User: A cysteine from a metal-binding motif marks this site on CopZ, a bacterial copper chaperone. What does an antibody Fv need to bind there?

Target: MATVTLKVEGMSCNHCKEAVEGSLKKLPGVKSAVVDLDAKTATVTYEEGAVSVDQMKKAVEDQGYDVV

Starting design: VH: QVQLVQSGAEVKKPGSSVKVSCKASGYTSRLRLIHWVRQAPGQGLEWIGYIYTRYGDTEYNQNFKDKATITADESTNTAYMELSSLRSEDTAFYFCARVLHQAFYWGQGTTVTVSS VL: DIQLTQSPSSLSASVGDRVTMSCKSSQSLKDPFSNINGLAWYQQKPGKAPKLLIYWADNLESGVPSRFSGSGSGTDFTLTISSLQPEDIATYYCHQSNSGHTFGGGTKLEIK

Here is the predicted structure of the unmutated complex.
Amino acid sequence: MATVTLKVEGMSCNHCKEAVEGSLKKLPGVKSAVVDLDAKTATVTYEEGAVSVDQMKKAVEDQGYDVV
Amino acid sequence: QVQLVQSGAEVKKPGSSVKVSCKASGYTSRLRLIHWVRQAPGQGLEWIGYIYTRYGDTEYNQNFKDKATITADESTNTAYMELSSLRSEDTAFYFCARVLHQAFYWGQGTTVTVSS
Amino acid sequence: DIQLTQSPSSLSASVGDRVTMSCKSSQSLKDPFSNINGLAWYQQKPGKAPKLLIYWADNLESGVPSRFSGSGSGTDFTLTISSLQPEDIATYYCHQSNSGHTFGGGTKLEIK
């Protein structure tokens, strides 16, 4: 298991948090995804080799948010 | 909110191509994911495809894979859609859109007319 | 492919009436992880781009009059105009973004 923290701009509400967490959790190999609205982060725990960081960034962008 | 401004109306002959642009106006945030949608006169809305502007990766509706080519120029914050081998049935309004909350925020549209 | 079926295809009502229109999806639009429904409603007037009214099935877009509301979950969704105004003459489209992107065929709204 590995952990990555993405810096995400544009999330402003609990529904935004849920949407991003849900999008990330759909990716194969993601065990958990936790958004911190105050810190502007998404922390993803995942199986190495099952998913890439680029796929995680695309999942966040699909919701309309920017990964810095 | 970022406003999307598209290039002007085009009149083209069958067999030619056209390239429509879509640019963020005003004080800018970066365009990251841009969709394109077609609306034939008097018809509904049909999704064409999208581009991740940072990576250049695209996805297309199967019906448009041989018709449309979506590109982006990150240095000018502009997305493009090129339509090739134009036919009269390609006459339509073409929209770009950005996404927030799984919903589209639309450009003003570009009319493409294909006639001999 | 997720298909969206809008009904009725056209609708005529008087100013002040409560108007409802339906969008039905061939598959559930509820995200199993977030419980968010990826359904949007747009208003389109002739010669203009679609305008966002409702996102995530029931969230009113900023600047849209409060007479507009969305409801529903899963496969059945409704757009409601609580008191029809003359400027509401338009075609209304639903849009899903759960798997690819599809639009309903539209409901054309006219004033009697």
């Amino acid at each position: 298991m590995a952990t990555v923290t993405l810096k995400v701009e544009g999330m402003s509400c609990n529904h935004c948090k849920e949407a991003v967490e849900g999008s990330l959790k759909k990716l194969p190999g993601v065990k958990s995804a936790v958004v911190d609205l105050d810190a502007k982060t998404a922390t993803v725990t995942y199986e190495e080799g099952a998913v890439s960081v680029d796929q995680m960034k695309k999942a966040v962008e699909d919701q309309g948010y920017d990964v810095v | 909110q970022v406003q999307l401004v598209q290039s002007g109306a085009e009149v083209k002959k069958p067999g030619s191509s056209v390239k429509v642009s879509c640019k963020a106006s005003g004080y800018t945030s970066r365009l990251r994911l841009i969709h394109w949608v077609r609306q034939a006169p008097g018809q509904g809305l049909e999704w064409i495809g999208y581009i991740y502007t940072r990576y250049g990766d695209t996805e297309y509706n199967q019906n448009f894979k041989d018709k449309a080519t979506i590109t982006a120029d990150e240095s000018t914050n502009t997305a493009y859609m090129e339509l090739s081998s134009l036919r009269s049935e390609d006459t339509a309004f073409y929209f770009c859109a950005r996404v927030l909350h799984q919903a589209f925020y639309w450009g003003q549209g570009t009319t493409v007319t294909v006639s001999s | 492919d997720i298909q969206l079926t809008q009904s009725p295809s056209s609708l005529s009502a008087s100013v002040g009436d409560r108007v409802t229109m339906s969008c039905k999806s061939s598959q559930s639009l509820k995200d199993p992880f977030s419980n968010i429904n990826g359904l949007a409603w747009y208003q389109q007037k002739p010669g203009k781009a679609p305008k966002l009214l409702i996102y995530w099935a029931d969230n009113l877009e900023s600047g849209v009059p409060s007479r507009f509301s969305g409801s529903g979950s899963g496969t059945d969704f409704t757009l409601t105009i609580s008191s029809l105004q003359p400027e509401d003459i338009a075609t209304y489209y639903c849009h899903q973004s759960n798997s690819g992107h599809t639009f309903g065929g539209g409901t054309k709204l006219e004033i009697k």

Reply: All structures and outcomes here are computed, not measured. Binder residues carry HC or LC, for heavy or light chain, and unlabelled residues are the target's. Numbering is sequential along each chain.

User: The first trial pairs HC R54G with LC S34R. HC Arg54 forms salt bridges with Glu61 and Asp66 and hydrogen-bonds to Val67's backbone, while LC Ser34 rests against Glu18. Is this a downgrade?

Reply: Yes, a large predicted downgrade. No reliable pose emerges. Losing the arginine's charge pairs is a plausible cause, though either mutation could be responsible.

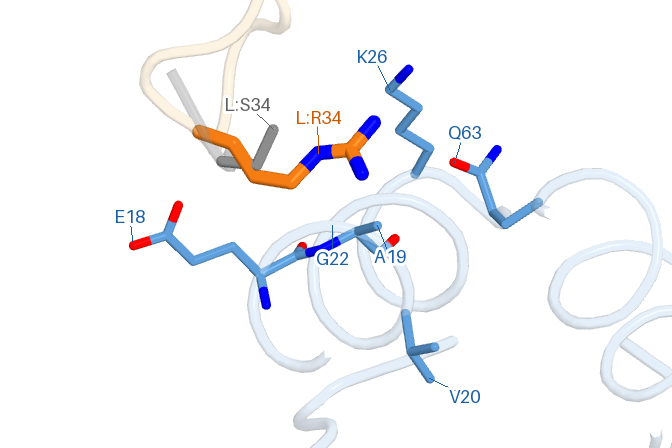
LC S34R near Glu18, Ala19 and Gly22, with the old side chain gray, the new one orange and target residues blue. The close-ups each come from a single predicted structure, whose polar contacts are dashed; the text counts only contacts that most of the models share.

User: HC Tyr52 contacts Lys58 and hydrogen-bonds to Asp62, and LC Phe33 covers Gly22, Lys25 and Lys26. Is HC Y52F worth pursuing with LC F33L and, beside Glu18, LC S34T?

Reply: No, predicted binding is far worse. The pose is again uncertain. The missing hydroxyl or reduced cover over the helix may contribute.

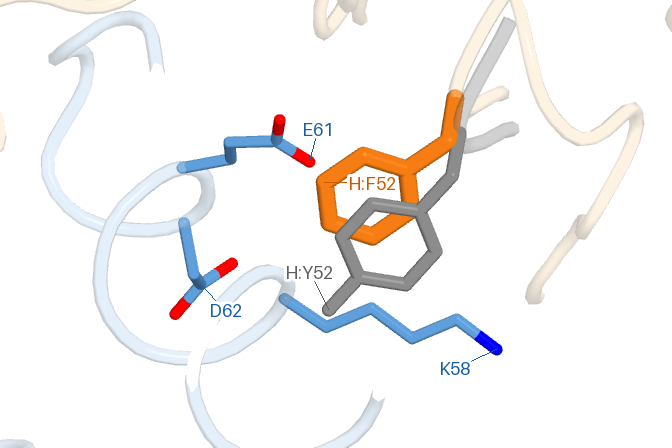
HC Y52F near Lys58, Glu61 and Asp62.

User: Is the binder improved by HC Y52W, R54K and Q102S? The first two replace partners of Glu61, Asp62 and Asp66, whereas HC Gln102 only grazes Gln63.

Reply: It appears not; modelled binding worsens sharply. HC Trp52 bonds to Glu61 instead of Asp62, and HC Lys54 merely brushes Val67. Lysine probably cannot span several partners as arginine's broad guanidinium group does.

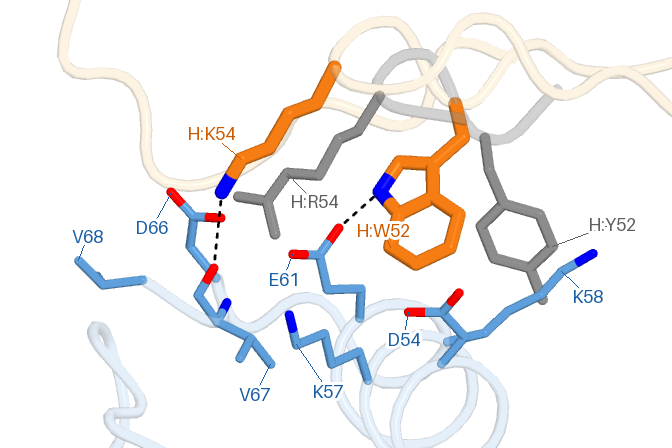
HC Y52W and R54K near Lys58, Glu61, Asp66 and Val67.

User: HC D57A removes a salt bridge to Lys58, and HC Q102Y enlarges the residue skimming Gln63. Should that count as a step down?

Reply: No, essentially a lateral move in the predictions. HC Tyr102 lies against Asp62 and Gln63, but HC Ala57 has no lasting contact and HC Tyr52 loses Asp62. Gains and losses may cancel.

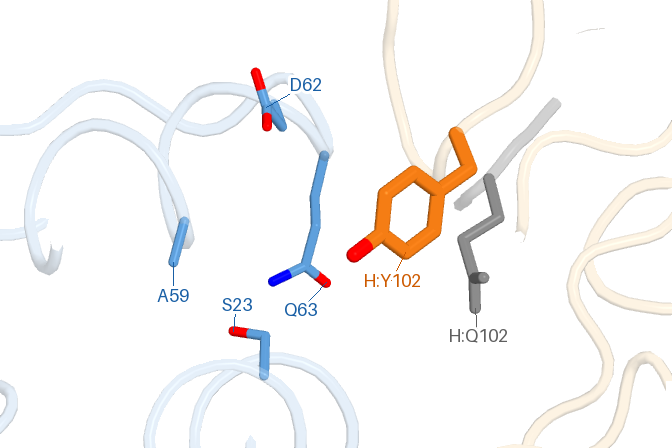
HC Q102Y near Asp62 and Gln63.

User: HC Leu100 sits on Gly64 and Tyr65, and HC Val99 skims Gly64 and Asp62, HC Tyr52's partner. Are HC Y52N, V99T and L100I worth pursuing together?

Reply: No, expected binding is much weaker. HC Asn52 keeps the Asp62 bond but leaves Lys58, HC Ile100 barely reaches the target, and HC Arg54 loses Asp66 and Val67. A looser fit may explain it.

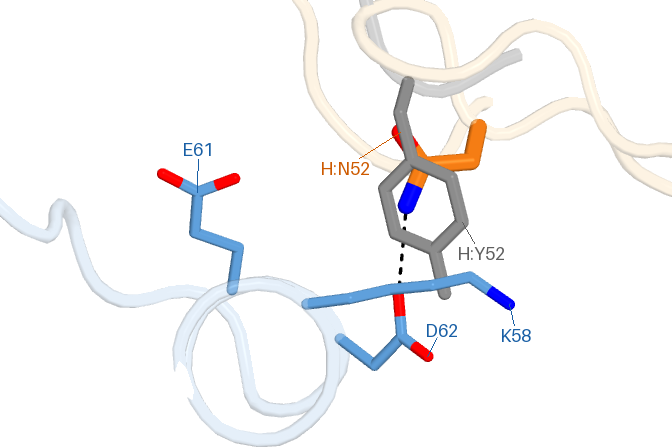
HC Y52N near Lys58 and Asp62.

User: Does HC V99T with H101I improve things? Both old residues touch lightly, HC His101 at Cys16, Gln63 and Tyr65.

Reply: Apparently not; computed binding worsens. HC Ile101 gains a backbone hydrogen bond to Gln63, but HC Tyr52 loses Asp62 and HC Arg54 loses Asp66, perhaps outweighing the gains.

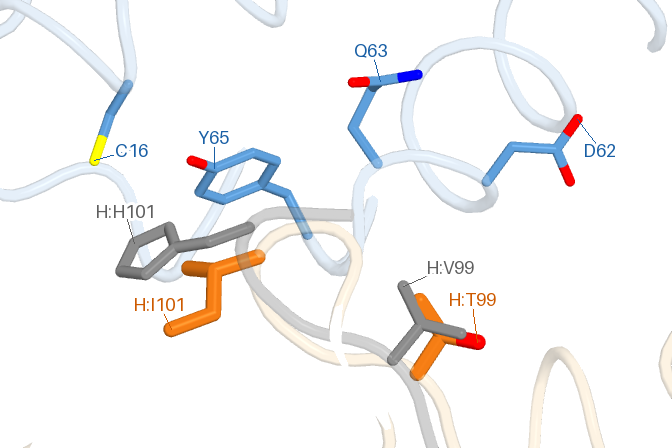
HC H101I and V99T near Cys16, Asp62, Gln63 and Tyr65.

User: HC Y52R replaces the tyrosine on Lys58 and Asp62, and LC I36L the isoleucine on Ala19. Is this a downgrade from the start, still the current lead?

Reply: No, a predicted upgrade, and both mutations carry forward. HC Arg52 forms a salt bridge with Asp62 while lying against the like-charged Lys58, and LC Leu36 reaches His15 as well as Ala19. Either gain could be responsible.

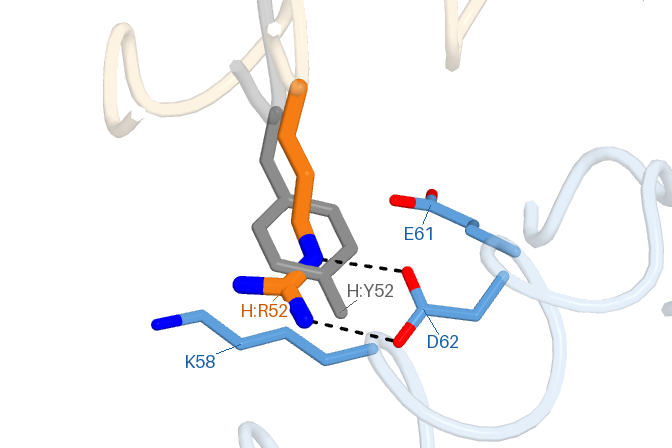
HC Y52R near Lys58, Glu61 and Asp62.

User: Asp62 now has HC Leu33 against it, HC Arg52 paired with it and HC Val99 grazing it. Is a variant with HC L33I, R52K and V99L worth pursuing?

Reply: No, it is predicted to bind far worse. HC Lys52 keeps the salt bridge but stops packing against Lys58, HC Ile33 scarcely meets Asp62, and HC Arg54 loses Asp66. Charge alone seems insufficient.

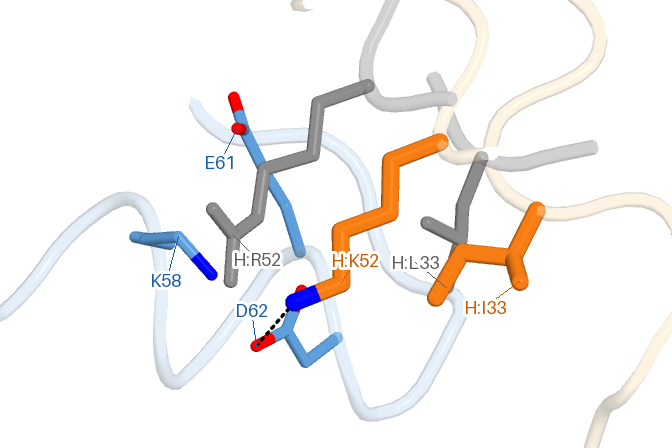
HC R52K and L33I near Lys58 and Asp62.

User: HC Tyr55 leans on Lys58, and HC Val99 skims Asp62 through Gly64. Do HC Y55W and V99P improve the binder?

Reply: It appears so in the predictions, making this the current lead. HC Trp55 hydrogen-bonds to Asp54 and spreads across Lys57, Lys58 and Glu61, whose long side chains offer nonpolar surface for a ring. That likely helps, although HC Pro99 may contribute by shaping its loop.

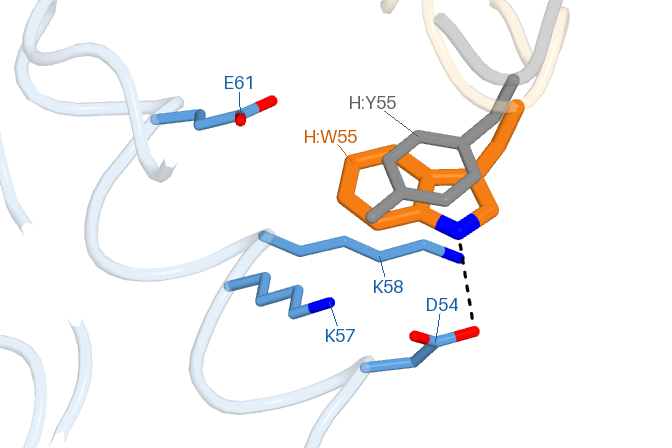
HC Y55W near Asp54, Lys57, Lys58 and Glu61.

User: HC R54V replaces the arginine holding Glu61, Asp66 and Val67, and LC L36G the leucine on His15 and Ala19. Is that a step down?

Reply: Yes, a steep one as modelled. HC Val54 makes no lasting contact, LC Gly36 bonds to His15 through its backbone, and the pose shifts. Removing two separate supports probably unsettles it.

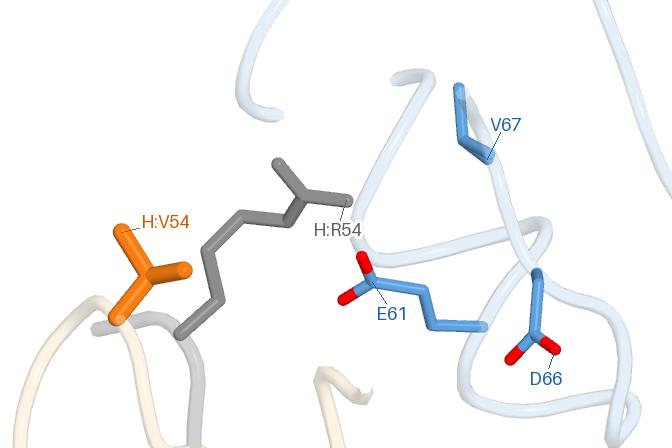
HC R54V near Glu61, Asp66 and Val67.

User: HC Leu33 contacts Asp62, HC Tyr50 has no regular partner, and HC His101 brushes Cys16, Gln63 and Tyr65. Are HC L33N, Y50F and H101R worth pursuing?

Reply: Yes, predicted binding is better, and all three join the current lead. HC Asn33 hydrogen-bonds to Asp62, HC Phe50 grazes it, and HC Arg101 bonds backbone to backbone with Gln63. These may outweigh HC Arg54's lost bridge to Asp66, but no mutation is isolated.

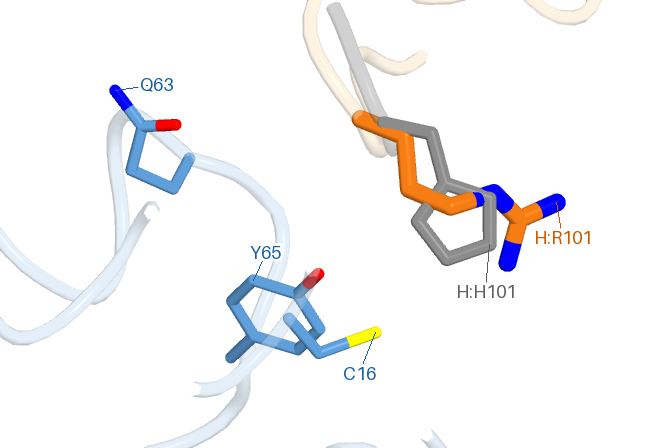
HC H101R near Cys16, Gln63 and Tyr65.

User: HC N33K changes that Asp62 partner, and HC L100N the leucine on Gly64 and Tyr65. Is the binder improved?

Reply: It appears not; expected binding worsens. HC Lys33 gains a salt bridge to Asp62, but HC Asn100 only skims Gln63 through Tyr65. Lost nonpolar packing may cost more than the charge pair repays.

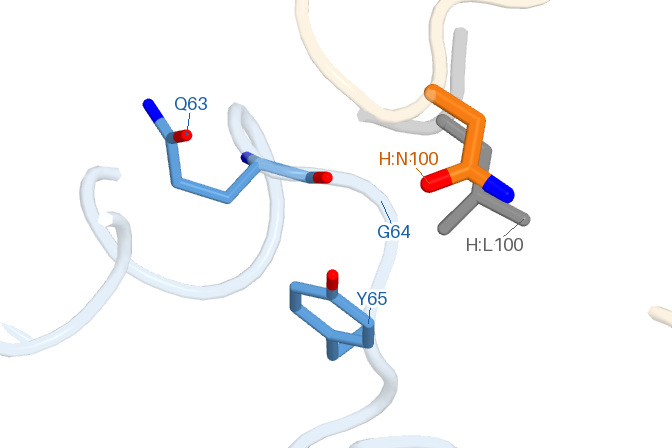
HC L100N near Gln63, Gly64 and Tyr65.

User: HC Pro99 lightly touches Asp62 through Gly64, and HC Arg101 has its backbone bond to Gln63. Are HC P99L and R101H a downgrade?

Reply: No, the prediction is about level, so the current lead stays. HC Leu99 settles against Gln63 while HC His101 loses the bond. These may offset each other, or both positions may be tolerant.

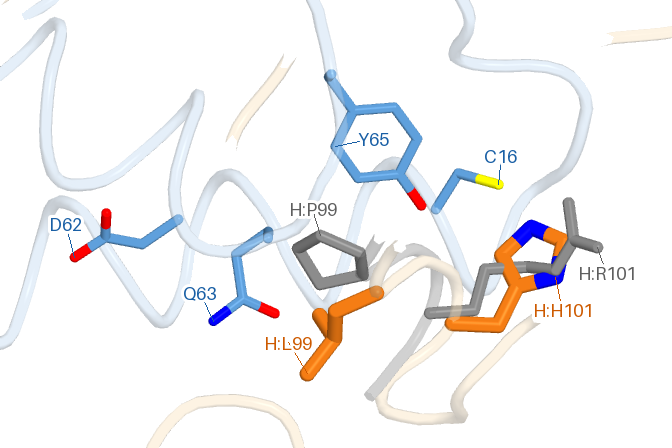
HC R101H and P99L near Cys16, Asp62, Gln63 and Tyr65.

User: Are HC R30H, HC W55E and LC W56L worth pursuing? HC Arg30 lacks a stable contact, HC Trp55 covers Asp54, Lys57, Lys58 and Glu61, and LC Trp56 covers His15, Cys16 and Ala19.

Reply: No, modelled binding is weaker. HC Glu55 still meets Lys58 but puts negative charge near Glu61, LC Leu56 only brushes His15, and HC His30 stays unengaged. Repulsion and lost aromatic surface are likely costs.

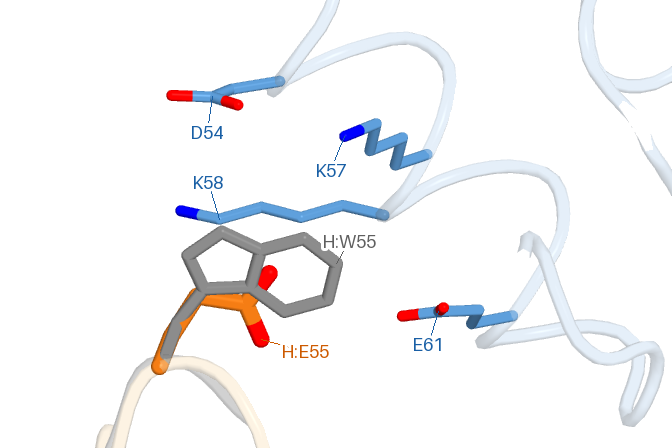
HC W55E near Asp54, Lys57, Lys58 and Glu61.

User: HC R52Y, R54I and W55L replace the arginines paired with Asp62 and Glu61 and the tryptophan bonded to Asp54. Does that improve binding?

Reply: Apparently not; predicted binding falls greatly. HC Tyr52 bonds to Glu61, HC Ile54 hardly touches it, HC Leu55 disengages, and HC Arg32 loses its bridge to Asp66. The acidic patch probably lacks enough positive partners.

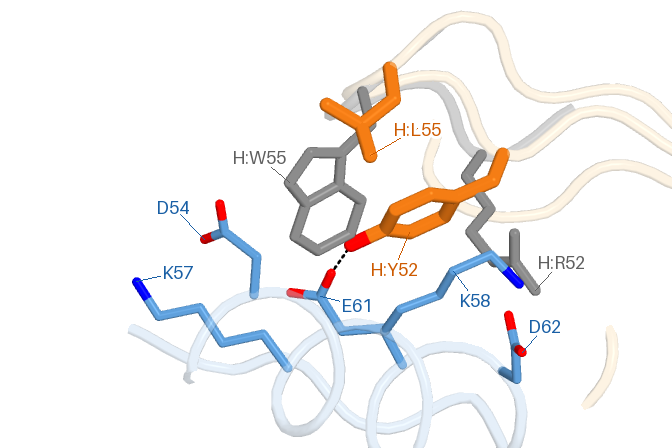
HC R52Y and W55L near Asp54, Lys58, Glu61 and Asp62.

User: Which design is best overall?

Reply: The one carrying HC L33N, Y50F, Y52R, Y55W, V99P and H101R with LC I36L. It is predicted to bind far better than the start, with a confidently modelled interface.

Final design: VH: QVQLVQSGAEVKKPGSSVKVSCKASGYTSRLRNIHWVRQAPGQGLEWIGFIRTRWGDTEYNQNFKDKATITADESTNTAYMELSSLRSEDTAFYFCARPLRQAFYWGQGTTVTVSS VL: DIQLTQSPSSLSASVGDRVTMSCKSSQSLKDPFSNLNGLAWYQQKPGKAPKLLIYWADNLESGVPSRFSGSGSGTDFTLTISSLQPEDIATYYCHQSNSGHTFGGGTKLEIK

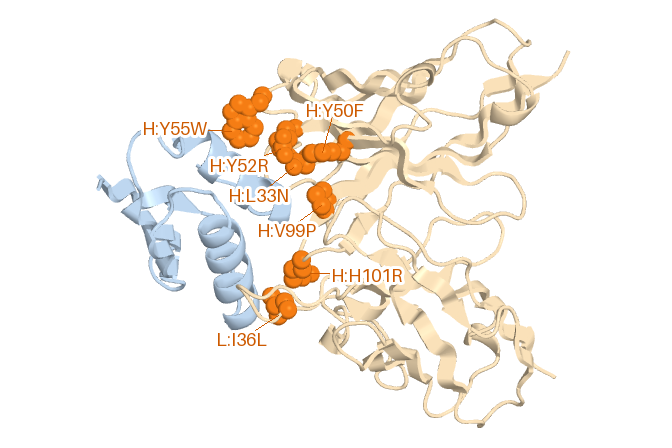
The final complex, with the target pale blue, the binder pale orange and side chains that differ from the start as orange spheres.

User: So what does this target want?

Reply: The predictions favor arginines at HC 32, 52 and 54 facing Glu61, Asp62 and Asp66, with a hydrogen-bonding asparagine at HC 33. They favor tryptophan at HC 55 across the adjoining helix and leucine at HC 100 on Gly64 and Tyr65. Along the other helix, LC Phe33, Leu36 and Trp56 supply nonpolar cover, and LC Asp31 pairs with Lys26. HC 57, 99, 101 and 102 look more tolerant.

Because mutations came in groups, each preference is an inference. Still, the predictions argue against replacing HC Arg52 or Arg54, even with lysine, placing an acid beside Glu61, or trimming the nonpolar side chains that cover the site.